Q: The target is an outer membrane protein beta-barrel domain-containing protein from Gammaproteobacteria, with this sequence: MKNKTVKLTVCLLTFLAPIAQASDEVKHIPGFFIGTTHFDSETEFTFGVEYEYKFTQDWGAGVVFERTNDAHHGDGTAVALASLYYHPTKSIRLGVGYGEERIGGSHPHNEDLYRISSAYDFHIGDFGIAPTIAVDFIDDEEAIVVGLAITRPF

The starting design is a 67-residue minibinder: QRERLERERERIQLRGLLFVIRTFLKAQRYAKKNGNHKAAVAAYAVAAIIAAVRVEAELRELEREAQ

Predicted starting complex, target first:
């Protein structure tokens, strides 16, 4: 147990060291997300927080935490995932992510979640405002998430 | 001079963003009225692409005129 966790941690830290030496631009992109999740025939409000670390000008990795209130047939859902992002331009962000969805209610359970995403970042002052579309694959089902990411890169 | 160019860049981008937001709101009303959420998502995606293309073109033209 403990030895496997320490080895994974050391590997991740080793991977990050060369990236730190190469970076000299915007690196940290924390943000909020607001939007809607479309599942089956229902639309529910979604909000969350996200963080991306750009280890090059074109590539980044991040985490996403979202909650969808009043999800169909339940008290709500929560999503946590890790993402890899590709920036073909300063404005376009394409992403793939993996994580899980926790479904509340009487019989709470977790499902594996895969996400593909696309966003276009409008640069307004020190903020980015990015229309975002994502497709979530949860077991044999799909959900579509649309909305805006509001970010403050530094 | 350079300050005015930066203001114009921001204005171009804000105009594009407002177009996307307005399109999103129209699409959500359409989806609610007609029950067609896939069409609404498609409209939002298309609006974002149109805005991105237009904003990039306008920014490029602004930089050319400043040369």
């Amino acid at each position: 147990m403990k030895n496997k966790t320490v080895k994974l941690t050391v590997c991740l830290l080793t991977f990050l060291a060369p990236i730190a030496q190469a970076s000299d631009e915007v690196k940290h992109i924390p943000g909020f997300f607001i939007g809607t999740t479309h599942f089956d025939s229902e639309t529910e409000f979604t909000f969350g927080v996200e963080y991306e670390y750009k280890f090059t000008q074109d590539w980044g990795a991040g985490v996403v935490f979202e909650r969808t209130n009043d999800a169909h047939h339940g008290d709500g859902t929560a999503v946590a995932l890790a993402s890899l992002y590709y920036h073909p331009t300063k404005s376009i962000r394409l992403g793939v992510g993996y994580g899980e969805e926790r479904i509340g209610g009487s019989h709470p359970h977790n499902e594996d979640l895969y996400r593909i995403s696309s966003a276009y970042d409008f640069h307004i002052g020190d903020f980015g405002i990015a229309p975002t579309i994502a497709v979530d694959f949860i077991d044999d089902e799909e959900a579509i998430v649309v909305g805006l990411a509001i970010t403050r890169p530094f | 001079q350079r300050e005015r160019l930066e203001r114009e860049r921001e204005r171009i981008q804000l105009r594009g963003l407002l177009f996307v937001i307005r399109t999103f709101l129209k699409a959500q009303r359409y989806a609610k009225k007609n029950g067609n959420h896939k069409a609404a998502v498609a409209a939002y995606a298309v609006a974002a692409i149109i805005a991105a293309v237009r904003v990039e073109a306008e920014l490029r033209e602004l930089e050319r005129e400043a040369q």

Where do they meet?

A: The binder lays two helices against the target's strands, mainly around Y120, F122, H123, I124, I129, P131 and V146. Much of this surface is hydrophobic, with hydrogen bonds to the target's Y120 and to its backbone at H123, G125 and G147. All structures and outcomes here are computed rather than measured, and each effect comes from comparing how predicted interfaces score.

Q: The binder's A52, in helix 2, rests against the target's Y120. What does A52→W do?

A: Predicted affinity is lower. The tryptophan keeps Y120 and also reaches the target's I92, but its bulk may stop the helix from sitting close.

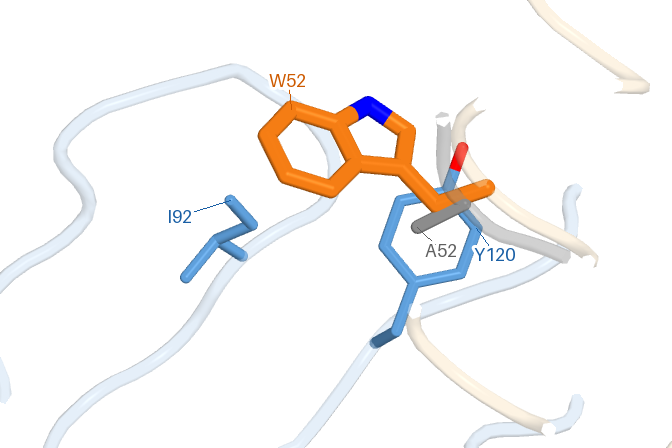
A52→W beside the target's I92 and Y120, with the old side chain gray, the new one orange and target residues blue. In every panel, a dashed line is a polar contact in that particular model; the text follows the consensus of the predictions, so the two can differ.

Q: In helix 1, L17 contacts the target's F122, I129 and P131. In helix 2, Y44 contacts the target's P131 and V146 and hydrogen-bonds to the G147 backbone. What about L17→F + Y44→F?

A: The variant ranks far worse, with no reliable placement on the target. Losing the tyrosine hydroxyl probably removes the hydrogen bond, and a ring may crowd position 17, but the effects cannot be separated.

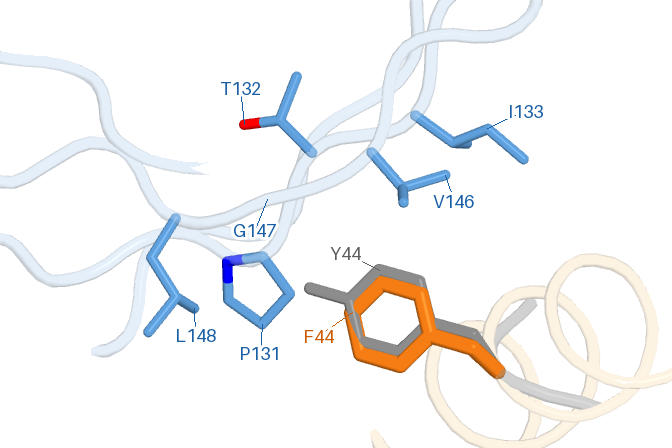
Y44→F with the target's P131, V146, G147 and neighbours.

Q: The binder's H37 only grazes the target's H38 and T43. How does H37→L + Y44→H fare?

A: It is predicted to bind much more weakly, and its position is uncertain. Histidine is shorter and more polar than tyrosine, so it may fit poorly between the target's P131 and V146. H37→L could also contribute.

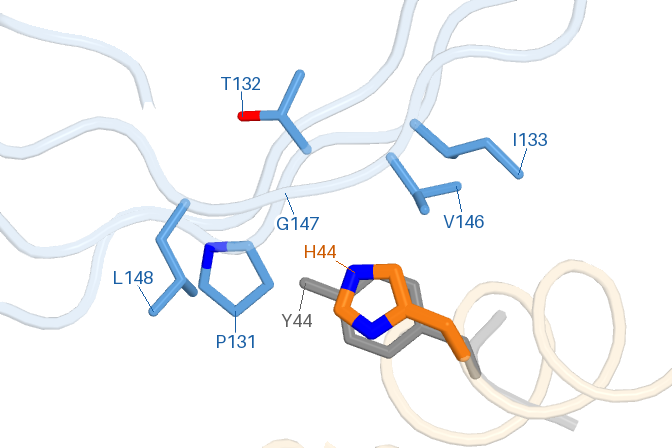
Y44→H with the target's P131, V146, G147 and neighbours.

Q: F24, in helix 1, has no consistent contact with the target. What happens with F24→V?

A: It is inferior by the score. Valine makes no consistent contact either, and the binder's L17 loses the target's P131. The contacts offer no clear explanation, though the ring may support the binder's own fold.

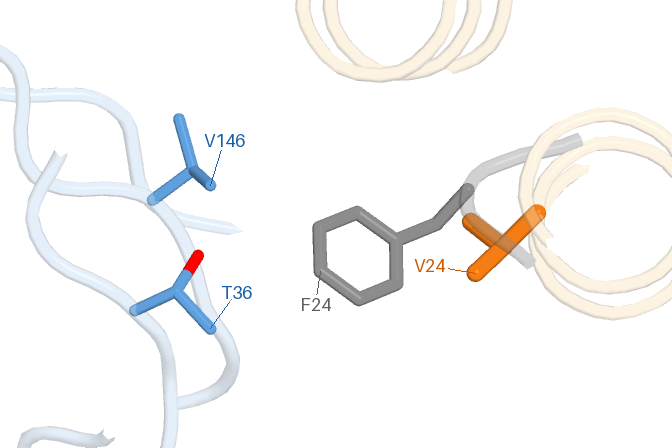
F24→V with the target's T36 and V146.

Q: Q13, in helix 1, lies against the target's H123 and hydrogen-bonds to its backbone. And Q13→H?

A: Predicted affinity is higher, making this the best design so far. Histidine keeps those interactions and adds the target's F122, probably because its ring offers both a flat face and a hydrogen-bonding nitrogen. Elsewhere, the binder's E56 gains contact and a hydrogen bond with the target's T89, while L17 loses the target's P131.

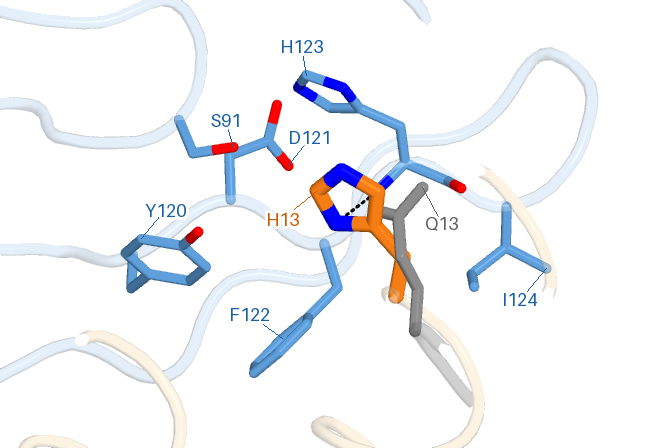
Q13→H with the target's F122, H123 and surrounding residues.

Q: A48, in helix 2, just brushes the target's P131. What comes of A48→V?

A: The variant is predicted to bind more tightly, so V48 joins H13 in the best design so far. Valine settles against the proline ring, and its extra methyl groups likely fill a small hydrophobic gap.

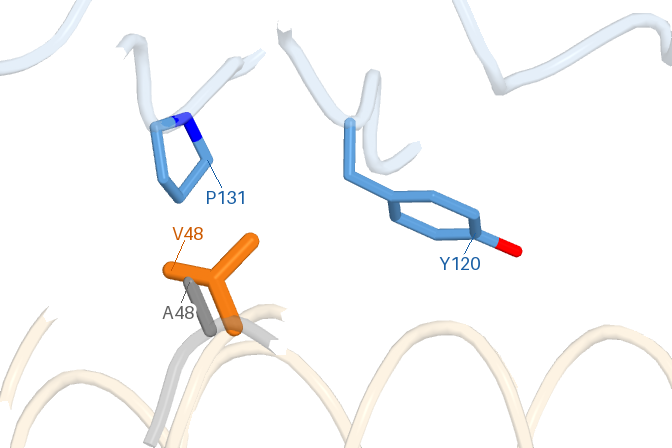
A48→V with the target's Y120 and P131.

Q: A57, also in helix 2, makes no lasting target contact. What about A57→R?

A: The ranking is about the same, and A57 stays. Arginine finds no partner on the target either, consistent with a position outside the interface.

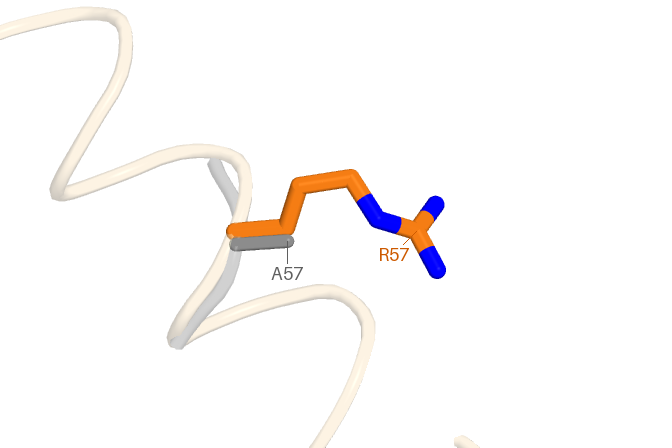
A57→R, with no target residue near enough to draw.

Q: The binder's L17 now contacts the target's F122 and I129, and its V20 also meets F122. How does L17→M + V20→R do?

A: Predicted affinity is far lower, and no dependable pose emerges. A charged arginine plausibly suits this hydrophobic patch poorly, though the methionine may share the responsibility.

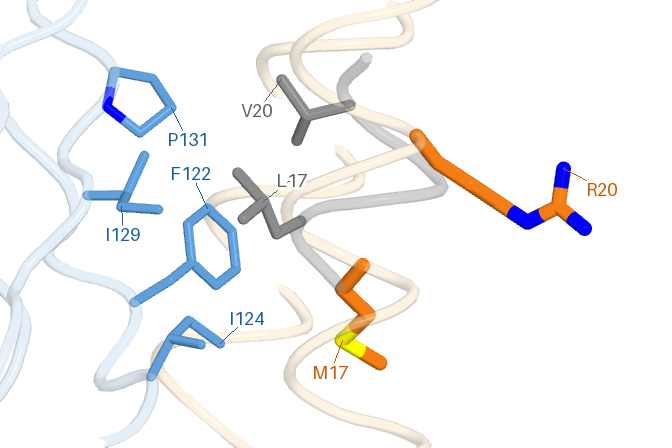
L17→M + V20→R laid onto the earlier design's pose, with the target's F122, I124, I129 and P131.

Q: With L17 on that same patch and V48 on the target's P131, what does L17→Q + V48→I give?

A: A variant that is far inferior by the score and cannot be placed with confidence. Burying a polar amide against hydrophobic residues is likely costly, and isoleucine might overfill position 48. Neither mutation is tested alone.

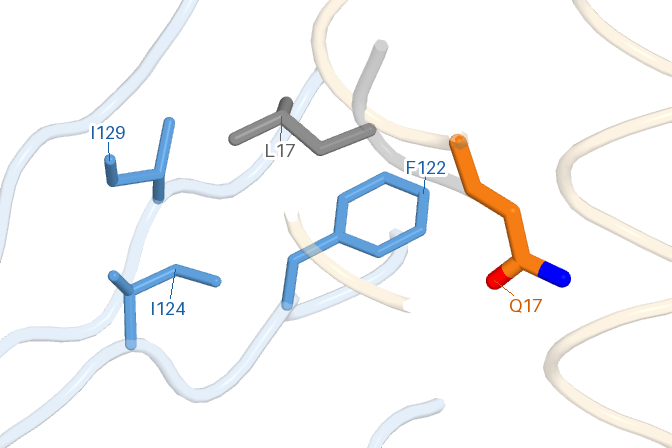
L17→Q laid onto the earlier design's pose, with the target's F122, I124 and I129.

Q: H13 touches the target's F122 and H123 and hydrogen-bonds to the H123 backbone. What follows from H13→F?

A: It ranks far worse, and the pose becomes uncertain. Glutamine and histidine can both hydrogen-bond through their side chains, whereas phenylalanine cannot, suggesting that a ring alone is insufficient here.

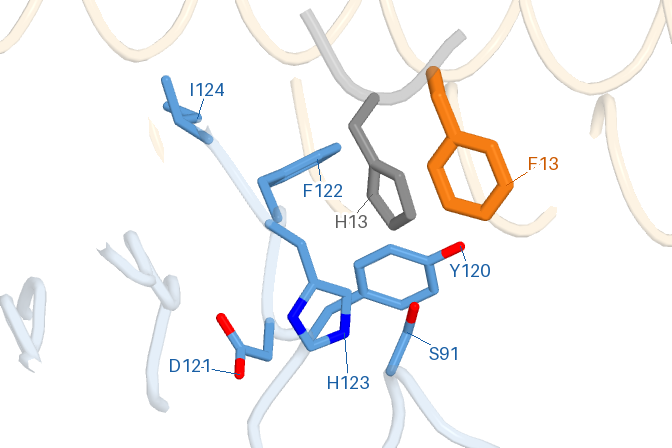
H13→F with the target's F122, H123 and surrounding residues.

Q: The binder's H37 now has no stable target contact. What does H37→F do?

A: Predicted affinity is essentially unchanged, so H37 stays. The phenylalanine meets the target's H38, but this peripheral contact apparently adds little.

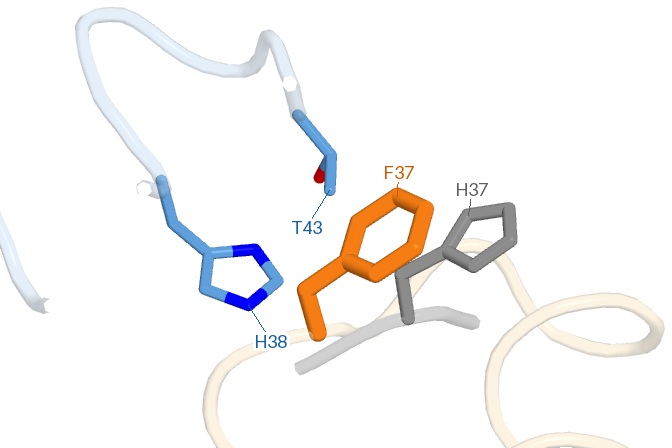
H37→F with the target's H38 and T43.

Q: And L17→V, where leucine contacts the target's F122 and I129?

A: It is predicted to bind more weakly. Valine keeps both partners and also touches the target's I124, so lost contacts do not explain it. Being shorter and branched near the backbone, it may fill the space less well and favor the helix less.

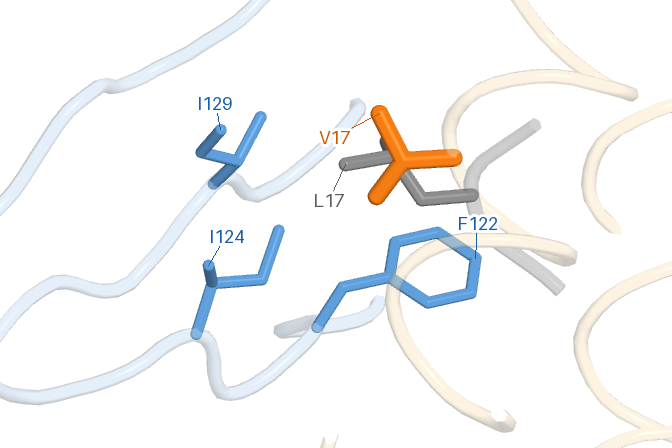
L17→V with the target's F122, I124 and I129.

Q: G16, in helix 1, skims the target's F122. What about G16→R?

A: The variant is far inferior by the score, although arginine does lie against F122. A long, charged side chain may intrude where glycine lets the helix approach closely.

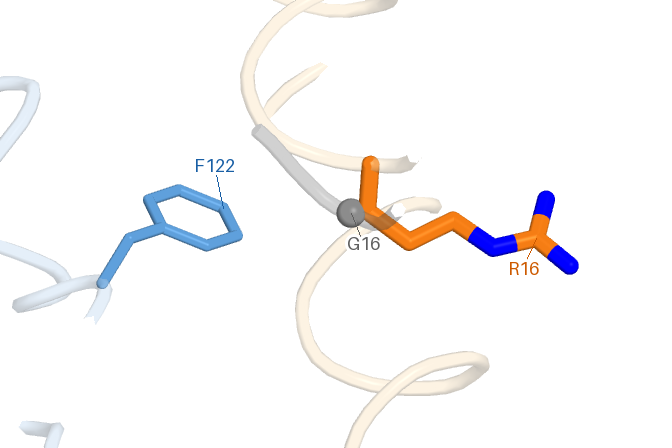
G16→R with the target's F122.

Q: Back at A52, which rests on the target's Y120, how does A52→V fare?

A: It ranks worse. Valine keeps Y120, and the binder's H37 picks up the target's T43. Since tryptophan also lowers the ranking, position 52 seems to have little room beyond a methyl group.

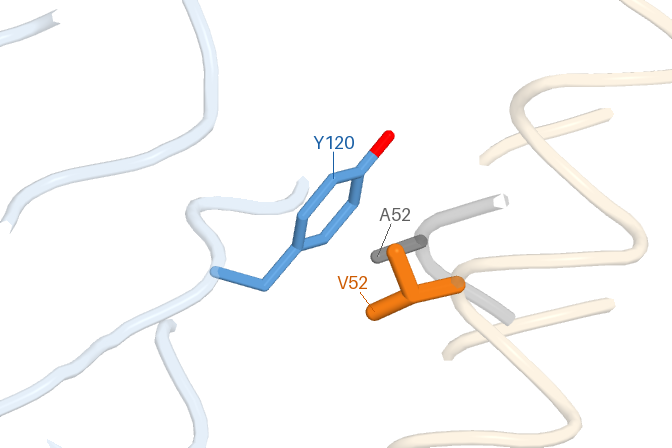
A52→V with the target's Y120.

Q: In helix 2, A45 lightly touches the target's I133, and R54 has no regular target contact. What happens with A45→L + R54→Q?

A: The pair is superior by the score, and both mutations enter the best design so far. Leucine nestles against I133, while glutamine stays off the target. Added hydrophobic contact is a plausible reason, but removing a positive charge could matter too, and no variant separates them.

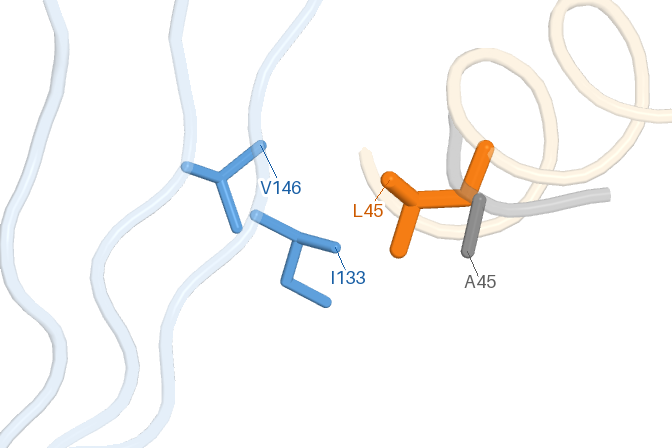
A45→L with the target's I133 and V146.

Q: Neither H37 nor K38 of the binder keeps a contact with the target. What of H37→F + K38→F?

A: Predicted affinity is lower. The binder's F37 meets the target's H38 and I144, while F38 only grazes I144. These contacts do not account for the drop, though partly exposed hydrophobic rings may be unfavorable.

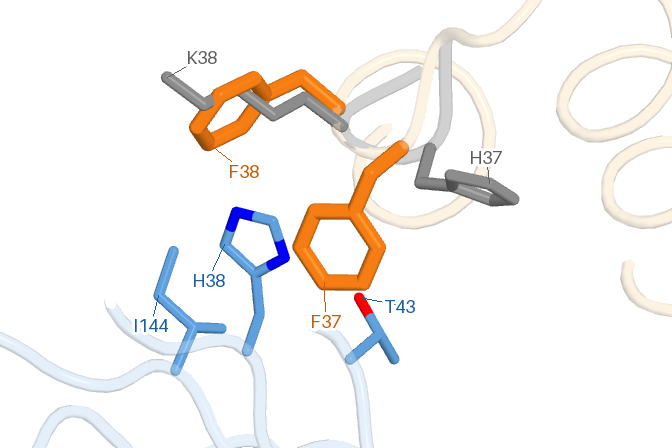
H37→F + K38→F with the target's H38, T43 and I144, the old binder laid onto the new pose.

Q: What about H37→F alone, now that the binder carries L45 and Q54 and H37 still lacks a partner?

A: This variant ranks worse, although the same mutation is neutral in the earlier design. Phenylalanine again meets the target's H38, but the binder's L17 loses a contact it has gained with the target's I124. The binder may shift a little, so the effect seems to depend on the surrounding sequence.

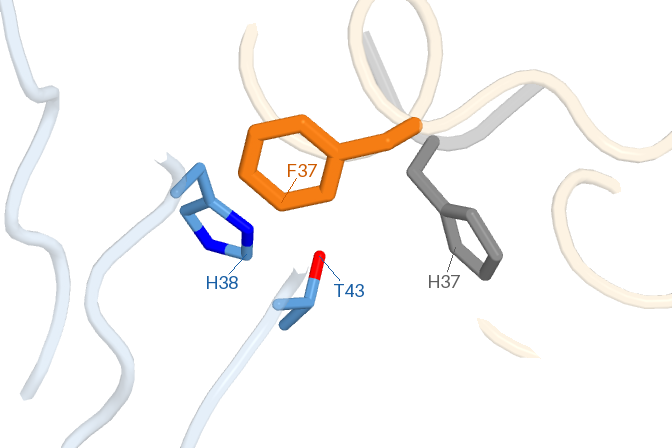
H37→F with the target's H38 and T43, the old binder laid onto the new pose.

Q: N36 sits in the binder's loop, without a consistent target contact. And N36→D?

A: It ranks about level, and N36 stays. Aspartate also remains off the target, and the binder's E10 loses contact with the target's I124 at no evident cost.

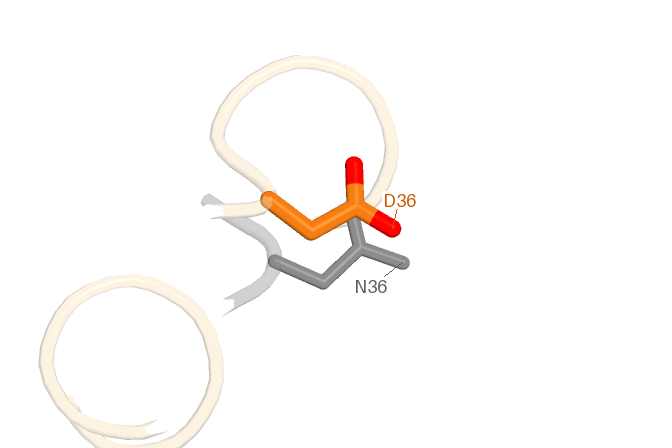
N36→D, with no target residue near enough to draw.

Q: Which design comes out best overall?

A: The one carrying Q13→H + A45→L + A48→V + R54→Q. It ranks far better than the start, and its predicted interface is confident.

Its sequence is: QRERLERERERIHLRGLLFVIRTFLKAQRYAKKNGNHKAAVAAYLVAVIIAAVQVEAELRELEREAQ

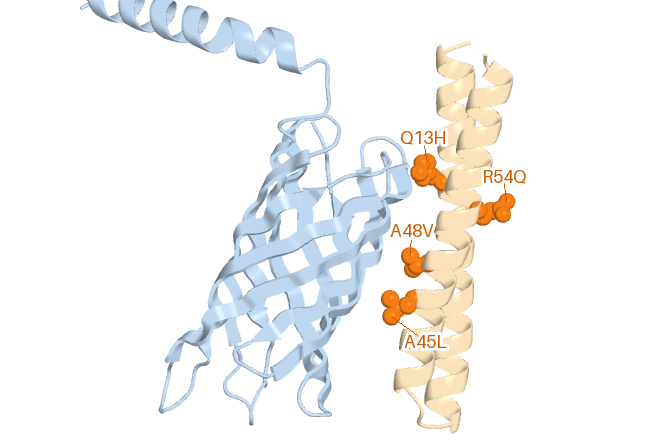
The whole final complex, with the target pale blue, the binder pale orange and side chains that differ from the start as orange spheres.

Q: What does this target want from a binder?

A: The predictions favor closely fitted hydrophobic side chains with hydrogen bonds to the target's backbone. On helix 1, L14, L17 and V20 cover the target's F122, I124 and I129, with leucine preferred to valine at 17. Position 13 favors histidine, which contacts the target's F122 while bonding to the H123 backbone. The binder's E10 bonds to the target's G125 backbone.

On helix 2, V41, Y44, L45 and V48 cover the target's V146, P131 and I133, and Y44 bonds to the G147 backbone. Valine beats alanine at 48, while the support for L45 and Y44 comes only from paired mutations. Further along, A51 meets the target's F122, A52 and V55 meet its Y120, and E56 hydrogen-bonds to its T89 and Y120.

The predictions argue against enlarging the binder's A52, putting arginine at 16 or phenylalanine at 13, and shrinking F24 to valine. Polar or charged residues at 17 and 20 look risky, though that evidence is also paired. Aromatic rings at 37 and 38 bring no predicted gain, so a new contact alone is no reason to keep a mutation.